The target was an amino-acid N-acetyltransferase from Acetobacteroides, possibly a single domain of the enzyme, and the binder was a nanobody.

Target sequence: MNISIDPVRPESIEEVKSLLAANNLPTADISDDAVLLFEARQSNEQVGTIGLEKYDGAGLIRSLAVKDGLKGLGIGEKLVNHLLDYCASEQVTELYLLTTTTEKYFEKFGFQQISRDMVSEEIRQTREFKDICPCSAVVMHKPL

Starting nanobody: EVQLVESGGGLVQAGGSLRLSCVASGIKIGNSIKAWYRQPPGNERDWVATIQRDLKVYADSVKGRFTVSRDNAKNTLYLQMNSLEPEDTATYYCWDQKYEIWGQGTLVTVSS

Modelled complex:
């Protein structure tokens, strides 16, 4: 079965919001200028999403979700690797993400936990970073 | 009030080049996410390229041949199309994610 990963189609935006909501992820800023979303499709069915906010040479990964019933099949890994490949080719030099429960998952992609003091000021000013409770979220970082 | 207007389409021989323009009015083009799509005759609309700030993403079918860019001073989005082939024949549309608005389209016909 082939999985294609492309930027979210204009007609798929409501479908993306439903998938994010089903995974308890924010949807209010999906149309924000800062967020580039990708969707994974299998046989024309949306099966996952991942998002990128880019700021100068840094990126913030967000909105990673896989459709219920399809987790554990490597879809999330394909989404993350797709984004890593694009970022490397576009001269992004570092990536960040915030997570409460999945830090071990991202370690296999080369992310490491860092203190919030080590985060660039531009990333600290993002809505994603400012809206997450500092006590509950871990900052993960990967140099590229 | 808010409009995107494409231009630059036409008839071109295979192997040739065209540069499409998408001029925005009523808004500043800025750093918001913008994209080019194309609709081949009798087919569905296909994604071509997306630009957000300085990040540029391309469909596999156009990588290395097409380049998306923007000029904020002219409030214009561009698509440079090189090494054109007959399968590139389509109506090309620009799209702005922030305002969820499409341009009217500009027809590109690539002859053999």
């Amino acid at each position: 079965m082939n999985i294609s990963i492309d930027p979210v189609r204009p007609e798929s935006i409501e479908e993306v919001k439903s998938l994010l909501a089903a995974n308890n992820l924010p949807t209010a800023d999906i149309s924000d200028d800062a967020v580039l979303l990708f969707e994974a499709r299998q046989s024309n069915e949306q099966v996952g999403t991942i998002g990128l906010e880019k700021y100068d040479g840094a990126g913030l990964i967000r909105s990673l979700a896989v459709k219920d019933g399809l987790k554990g099949l490597g879809i999330g890994e394909k989404l993350v690797n797709h984004l890593l490949d694009y970022c490397a080719s576009e001269q992004v030099t570092e990536l960040y993400l915030l997570t409460t429960t999945t830090e071990k998952y991202f370690e296999k992609f080369g992310f490491q936990q860092i203190s919030r003091d080590m985060v660039s000021e531009e990333i600290r000013q993002t809505r994603e970073f400012k809206d997450i409770c500092p006590c509950s979220a871990v900052v993960m970082h990967k140099p590229l | 009030e808010v409009q995107l207007v494409e231009s630059g389409g036409g008839l071109v021989q295979a192997g040739g080049s065209l540069r499409l323009s998408c001029v925005a009015s009523g808004i500043k083009i800025g750093n918001s996410i913008k994209a080019w799509y194309r609709q081949p005759p009798g087919n569905e609309r296909d994604w071509v390229a997306t630009i957000q700030r300085d990040l540029k993403v391309y469909a596999d079918s156009v990588k290395g041949r097409f380049t998306v860019s923007r000029d904020n001073a002219k409030n214009t989005l561009y698509l440079q199309m090189n090494s054109l082939e007959p399968e590139d024949t389509a109506t090309y549309y620009c799209w702005d994610q922030k305002y969820e608005i499409w341009g009217q389209g500009t027809l590109v016909t690539v002859s053999s």

The site comprised the target's strand and helix from D6 to E14, a loop and strand from I30 to F38, the strand carrying L52 and K54, and helix residues Y86 and E90. The nanobody, numbered sequentially along its chain, met this surface with all three CDRs and with framework residues Y37, W47 and W102. Nothing was measured experimentally: every structure and binding effect described here was computed.

Step 1 made the mutation Q52N in CDR2, where the glutamine hydrogen-bonded to the backbone of target A34. The variant's predicted affinity increased, and it became the current lead. N52 bonded to the backbone of target D33 instead and lay against L36, while binder S32 and I33 lost their packing on those two residues. The shorter amide probably suited the distance to this loop better.

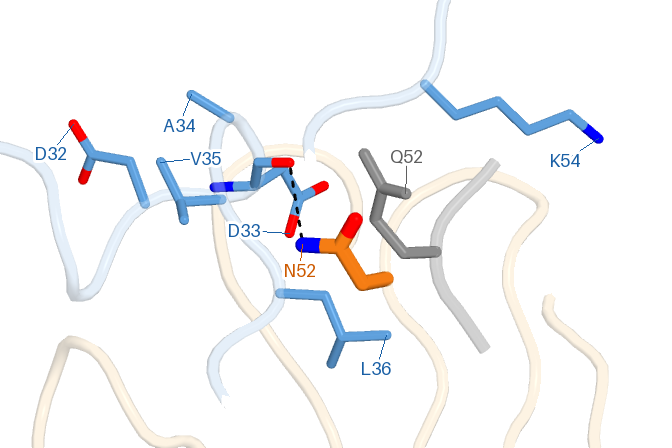
Q52N beside target D33, A34 and L36, with the old side chain gray, the new one orange and target residues blue. Only one of the repeated predictions is pictured each time, with dashes for its possible hydrogen bonds; only those that persist from model to model count as bonds in the text.

Step 2 combined D54Q and L55R in CDR2. Binder D54 formed a salt bridge with target K54, and L55 nestled among target L36, L52, K54, Y86 and E90. Relative to the current lead, the variant was predicted to bind worse, and it was dropped. It could not be placed reliably on the target. Removing the acid or putting a positive charge into a largely hydrophobic patch beside a lysine could each have been responsible.

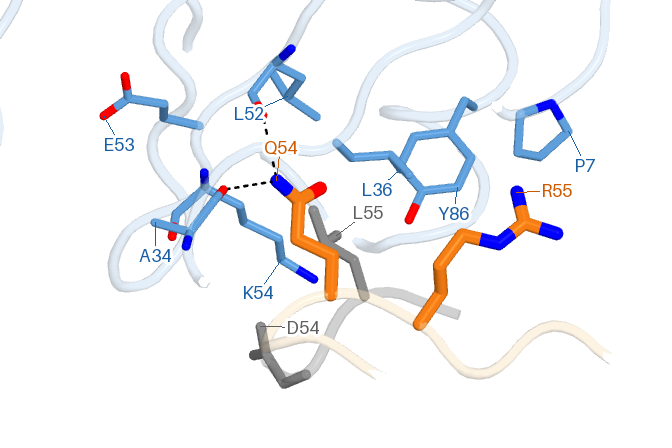
L55R and D54Q with target L36, L52, K54 and Y86.

Step 3 introduced I33Y, R53A and E100D. Binder I33 grazed the target's S31–V35 loop, R53 rested on target D33, and E100 had no consistent partner. With these mutations, the modelled hold loosened greatly, and the lead stood. No dependable pose emerged. Losing an arginine beside an acidic loop may have hurt, as may the bulkier tyrosine, but their effects could not be separated.

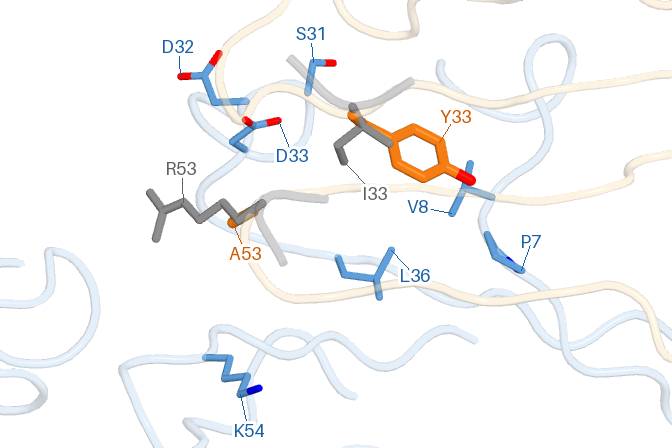
I33Y and R53A, laid onto the earlier design's pose, near target S31, D32 and D33.

Step 4 paired K98R with E100D in CDR3, where K98 brushed target S31 and E100 made no lasting contact. Predicted engagement was impaired, so neither was kept. The variant's position on the target was uncertain. Both mutations conserved charge, and the sparse original contacts did not explain the loss.

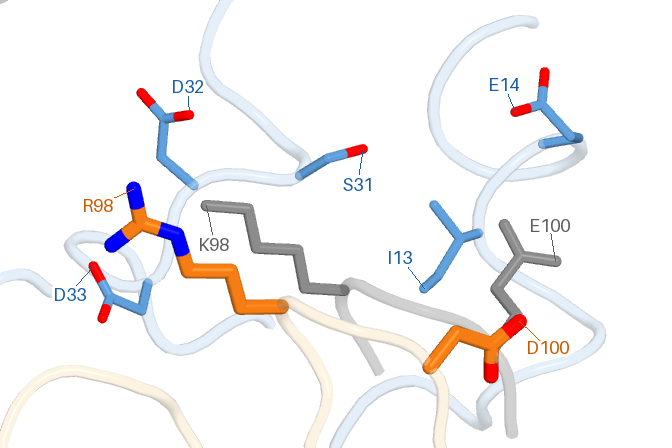
K98R and E100D with target I13, E14 and S31.

Step 5 brought in N31S in CDR1 and W95R in CDR3. Binder N31 only skimmed target D33, whereas W95 lay against target P10. Computed affinity increased, and the pair entered the lead. The nanobody shifted, forming backbone-to-backbone hydrogen bonds from binder S31 to target D33 and from binder I33 to target S31. Binder W47 moved from target D6 and P7 toward R9, and R95 found no steady partner. Closer pairing of the loops may have outweighed the lost tryptophan contact, although neither mutation was tested alone.

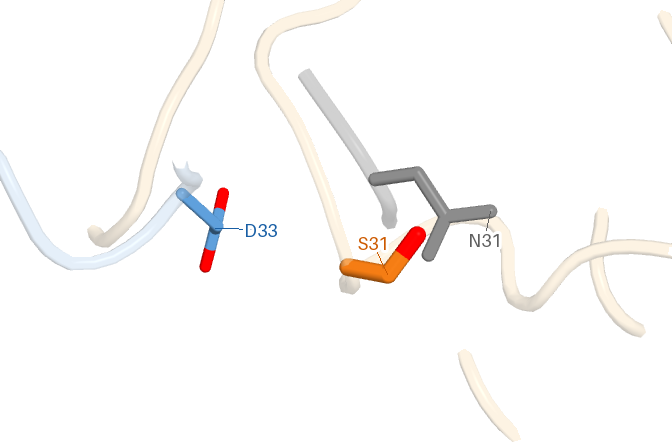
N31S next to target D33.

Step 6 tried G30A and I33P in CDR1. Binder G30 lay at the fringe of target D33, and I33 both touched target S31 and bonded to its backbone. The variant was expected to bind far worse than the current lead and was discarded. Its pose was unresolved. Proline lacks a backbone NH and restricts the chain, so it may have disrupted the loop pairing, though alanine also reduced flexibility.

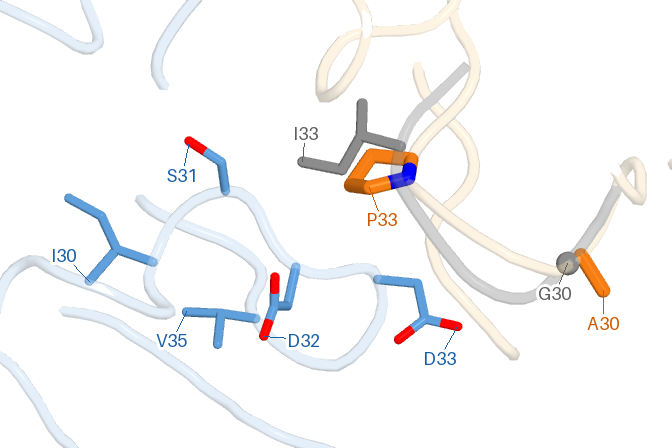
I33P and G30A along target residues I30 to D33 and V35.

Step 7 restored the original residues with S31N and N52Q. Binder S31 shared a backbone hydrogen bond with target D33, and N52 bonded to the backbone of target D33 and V35. The predicted hold loosened sharply, leaving the lead unchanged. No convincing complex formed in the model. This variant was simply the starting nanobody with W95R, which suggested that the arginine was no asset by itself and depended on the smaller residues at 31, 52 or both.

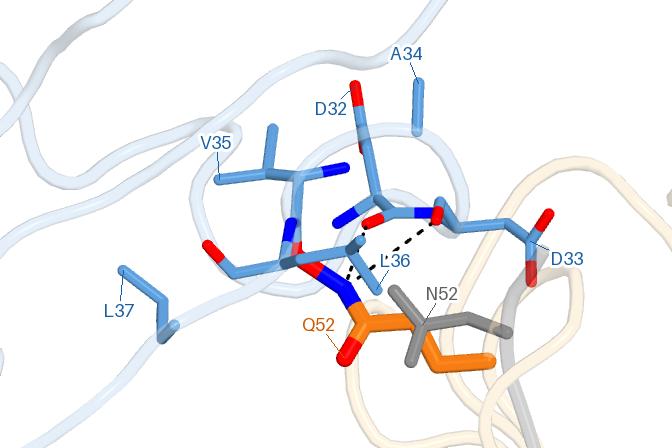
N52Q beside target D33, A34, V35 and L36.

Step 8 combined K28T, S31N and V57A. Binder K28 had no regular contact, S31 paired with the backbone of target D33, and V57 sat against target P7. Modelled engagement was severely impaired, and the variant was rejected. It had no well-defined pose. Trimming the valine probably sacrificed hydrophobic contact, and the return of N31 may have disturbed CDR1, but neither effect was isolated.

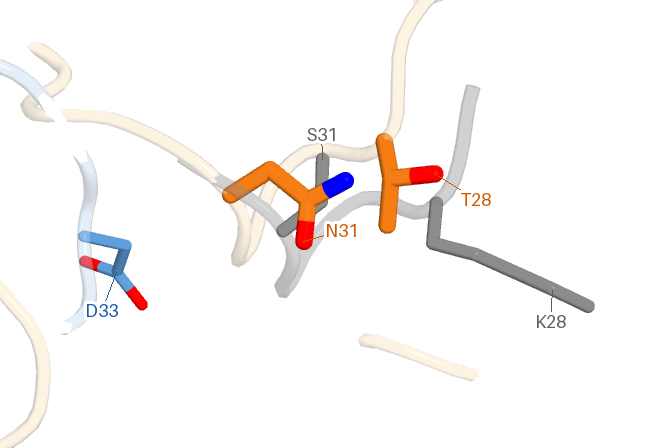
S31N and K28T with target D33.

Step 9 made G30W, D54E and V57F. Binder G30 just reached target D33, D54 formed its salt bridge with target K54 while lying near the like-charged E90, and V57 contacted target P7. Predicted affinity decreased greatly, and the lead was retained. The variant could not be positioned with confidence. All three side chains grew, so crowding was plausible, and the longer acid may also have approached E90.

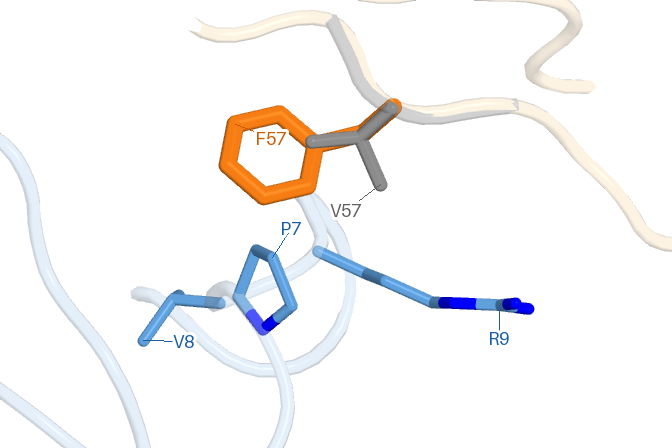
V57F, laid onto the earlier design's pose, beside target P7, V8 and R9.

Step 10 tested Q97M alone in CDR3, where the glutamine made glancing contact with target P10 and S31. The variant was predicted to bind about as well as the current lead and was not adopted. Methionine settled against P10, a reasonable partner for a nonpolar side chain, but that contact apparently added little in this pose.

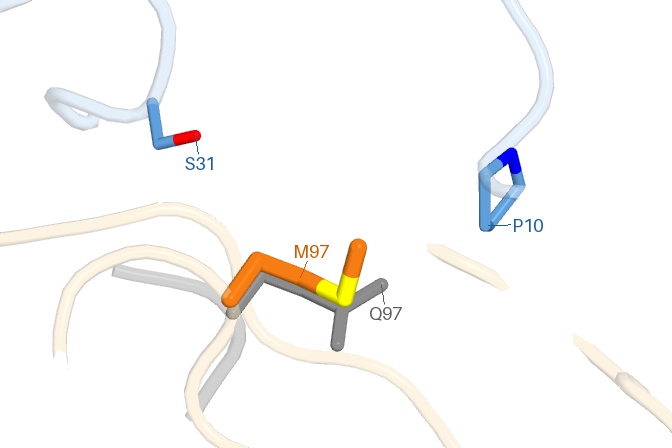
Q97M with target P10 and S31.

Step 11 introduced I33E. The binder's isoleucine lay against target S31 and shared a backbone hydrogen bond with it. With glutamate present, the computed hold loosened greatly, so I33 stayed. No trustworthy pose was found. The likely cause was a negative charge placed beside a target loop that already carried D32 and D33.

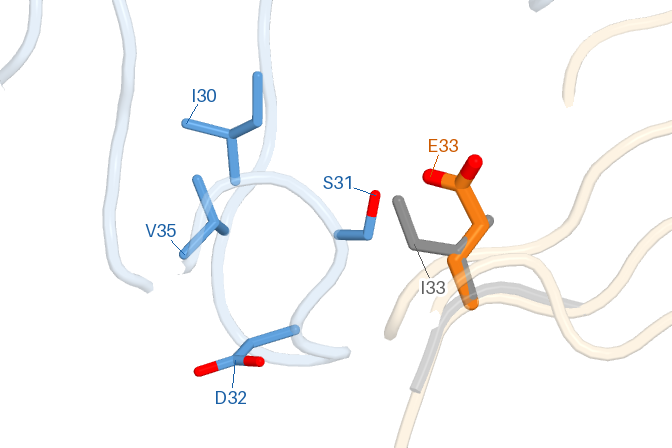
I33E, laid onto the earlier design's pose, near target I30, S31, D32 and V35.

Step 12 paired G30Q with Y58F. Binder G30 was in marginal contact with target D33, as was Y58 with target R9. Predicted engagement was impaired, and both mutations were set aside. The new residues kept the same faint contacts, which offered no explanation. Glycine's flexibility or the tyrosine hydroxyl may have mattered to the nanobody's own shape.

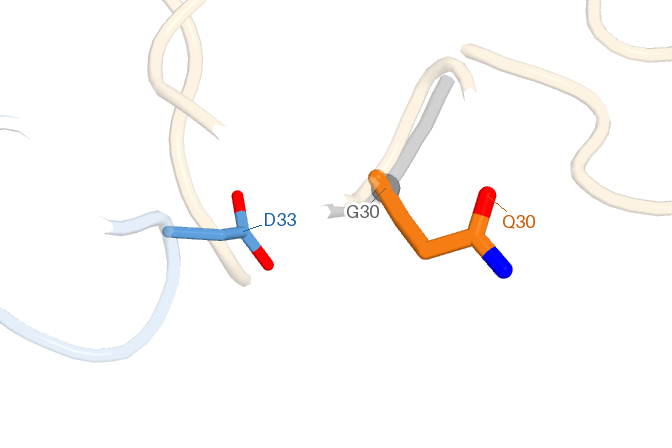
G30Q beside target D33.

Step 13 combined K56T, R95W and Q97M. Binder K56 and R95 had no stable partners, and Q97 lightly touched target P10 and S31. Modelled affinity increased, and all three mutations joined the lead. The pose shifted again. The backbone of T56 bonded to target Y86, the restored W95 covered target P10 and I13, and M97 reached target V8, I13, I30 and S31. Binder W47 and T50 closed on target P7, and R53 replaced binder S31 as the backbone partner of target D33. Since Q97M alone had been neutral, methionine may have needed the tryptophan or the new pose to exploit this hydrophobic surface.

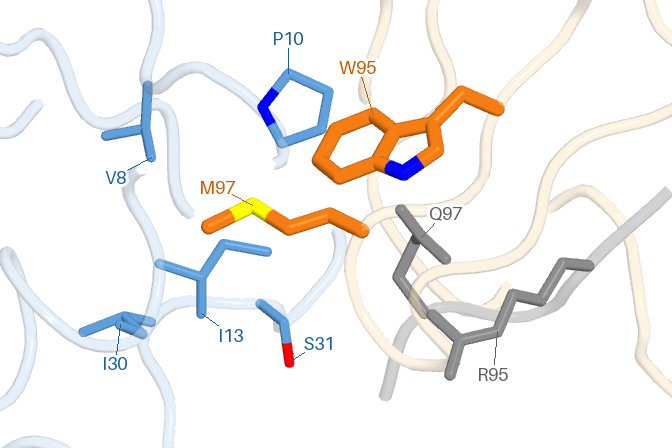
Q97M and R95W with target V8, P10, I13, I30 and S31.

Step 14 tested I33Y by itself, replacing an isoleucine that leaned on target S31. The variant was expected to bind worse than the current lead and was not kept. Y33 nevertheless hydrogen-bonded to the backbone of target S31, V35 and L37. Elsewhere, binder W47 and T50 left target P7, and L55 moved from target L52 toward P7. Accommodating the large ring may have cost more across the interface than it gained locally.

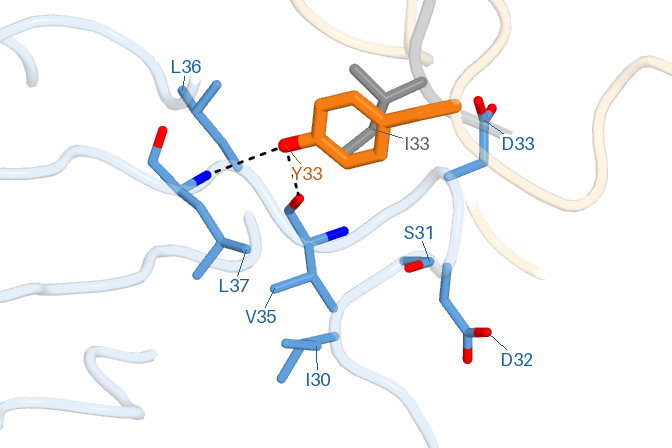
I33Y among target S31, V35 and L37.

Step 15 made I33F and E100P. Binder I33 contacted target S31, while E100 lay against target I13, near the like-charged E14. The predicted hold loosened, and the lead stood. F33 only brushed the target loop, P100 kept the I13 contact, and binder M97 lost target V8. An aromatic ring at 33 again seemed a poor fit, although proline may also have altered CDR3.

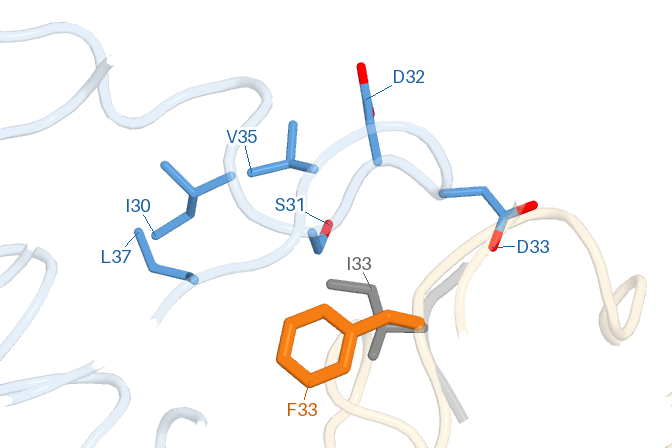
I33F beside target residues I30 to D33, V35 and L37.

Step 16 made the single mutation L55I, at the binder leucine surrounded by target L36, L52, K54, Y86 and E90. Computed engagement was severely impaired, so leucine remained. The variant had no reliable binding orientation. Isoleucine is equally large and similarly hydrophobic but branches closer to the backbone, which suggested that this position demanded a particular shape.

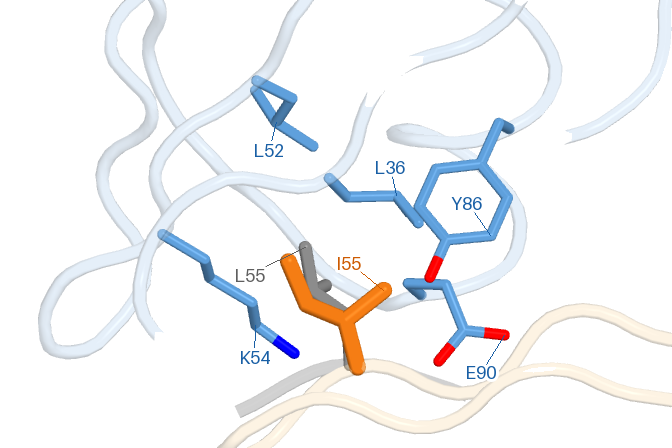
L55I among target L36, L52, K54, Y86 and E90.

Step 17 altered CDR1 with G30Q, S31E and S32G. All three binder residues grazed target D33, and S32 also skimmed target S31. Predicted affinity decreased greatly, and the variant was dropped. Its placement was indeterminate. As with I33E, an acid near the acidic target loop was a likely liability, though moving the glycine could also have reshaped CDR1.

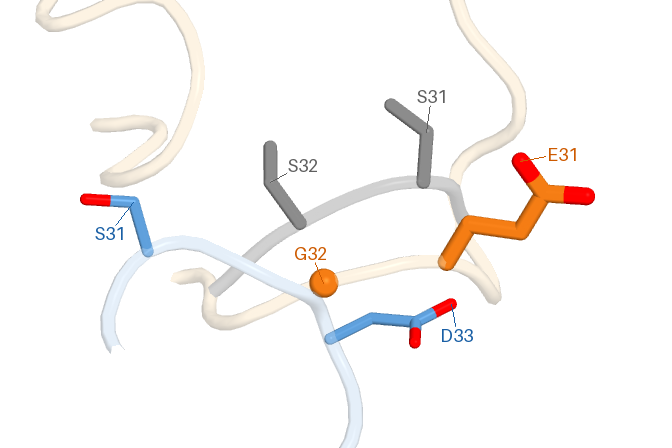
S32G and S31E near target S31 and D33.

Step 18 combined K28S and I33T. Binder K28 had no persistent contact, and I33 rested on target S31. The variant was predicted to bind better than the current lead and replaced it. S28 remained unengaged, but T33 hydrogen-bonded to the backbone of target V35. Binder N52 regained target L36 and D54 recovered its salt bridge with target K54, while N52 and R53 gave up some contact with target D33. Threonine probably supplied a hydroxyl without tyrosine's bulk, although a contribution from K28S could not be excluded.

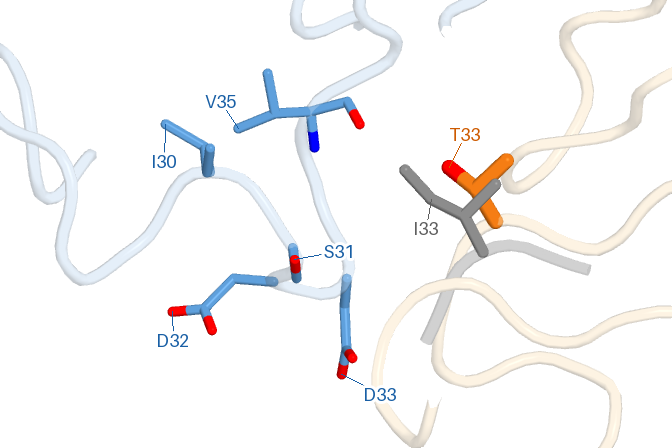
I33T beside target S31, D32, D33 and V35.

This lead was the best design overall, carrying K28S, N31S, I33T, Q52N, K56T and Q97M, with the original W95 back in place. It was predicted to bind far better than the starting nanobody, and its modelled interface was well defined.

Final nanobody: EVQLVESGGGLVQAGGSLRLSCVASGISIGSSTKAWYRQPPGNERDWVATINRDLTVYADSVKGRFTVSRDNAKNTLYLQMNSLEPEDTATYYCWDMKYEIWGQGTLVTVSS

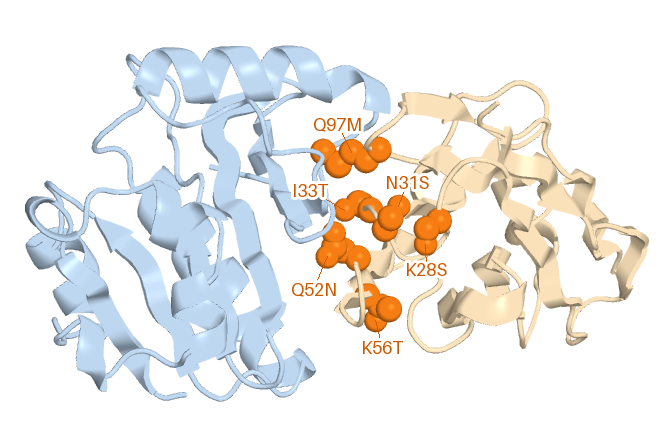
The final complex, with the target pale blue, the binder pale orange and side chains that differ from the start shown as orange spheres.

The predictions favored a binder that covered the target's hydrophobic patches and met its acidic loop with small, neutral hydrogen-bonding groups. In CDR2, leucine at 55 fitted against target L36, L52 and Y86, valine at 57 against P7, F38 and Y86, and aspartate at 54 paired with target K54. Binder W47 and T50 covered target P7, and the backbone of T56 bonded to Y86. Around target P10 and I13, the favored side chains were large and mostly nonpolar: W95 and M97, supported by Y37 and W102. Along the target loop, asparagine at 52 and threonine at 33 bonded to exposed backbone, with serine retained at 31.

The predictions argued against an acid or an aromatic ring at 33, and against even isoleucine at 55. With less certainty, because the mutations came in groups, they also disfavored proline at 33, an acid at 31, a positive charge at 55, and replacing G30, D54 or V57. New local contacts were not enough on their own, and the favored designs kept both hydrophobic patches covered while engaging the loop between them.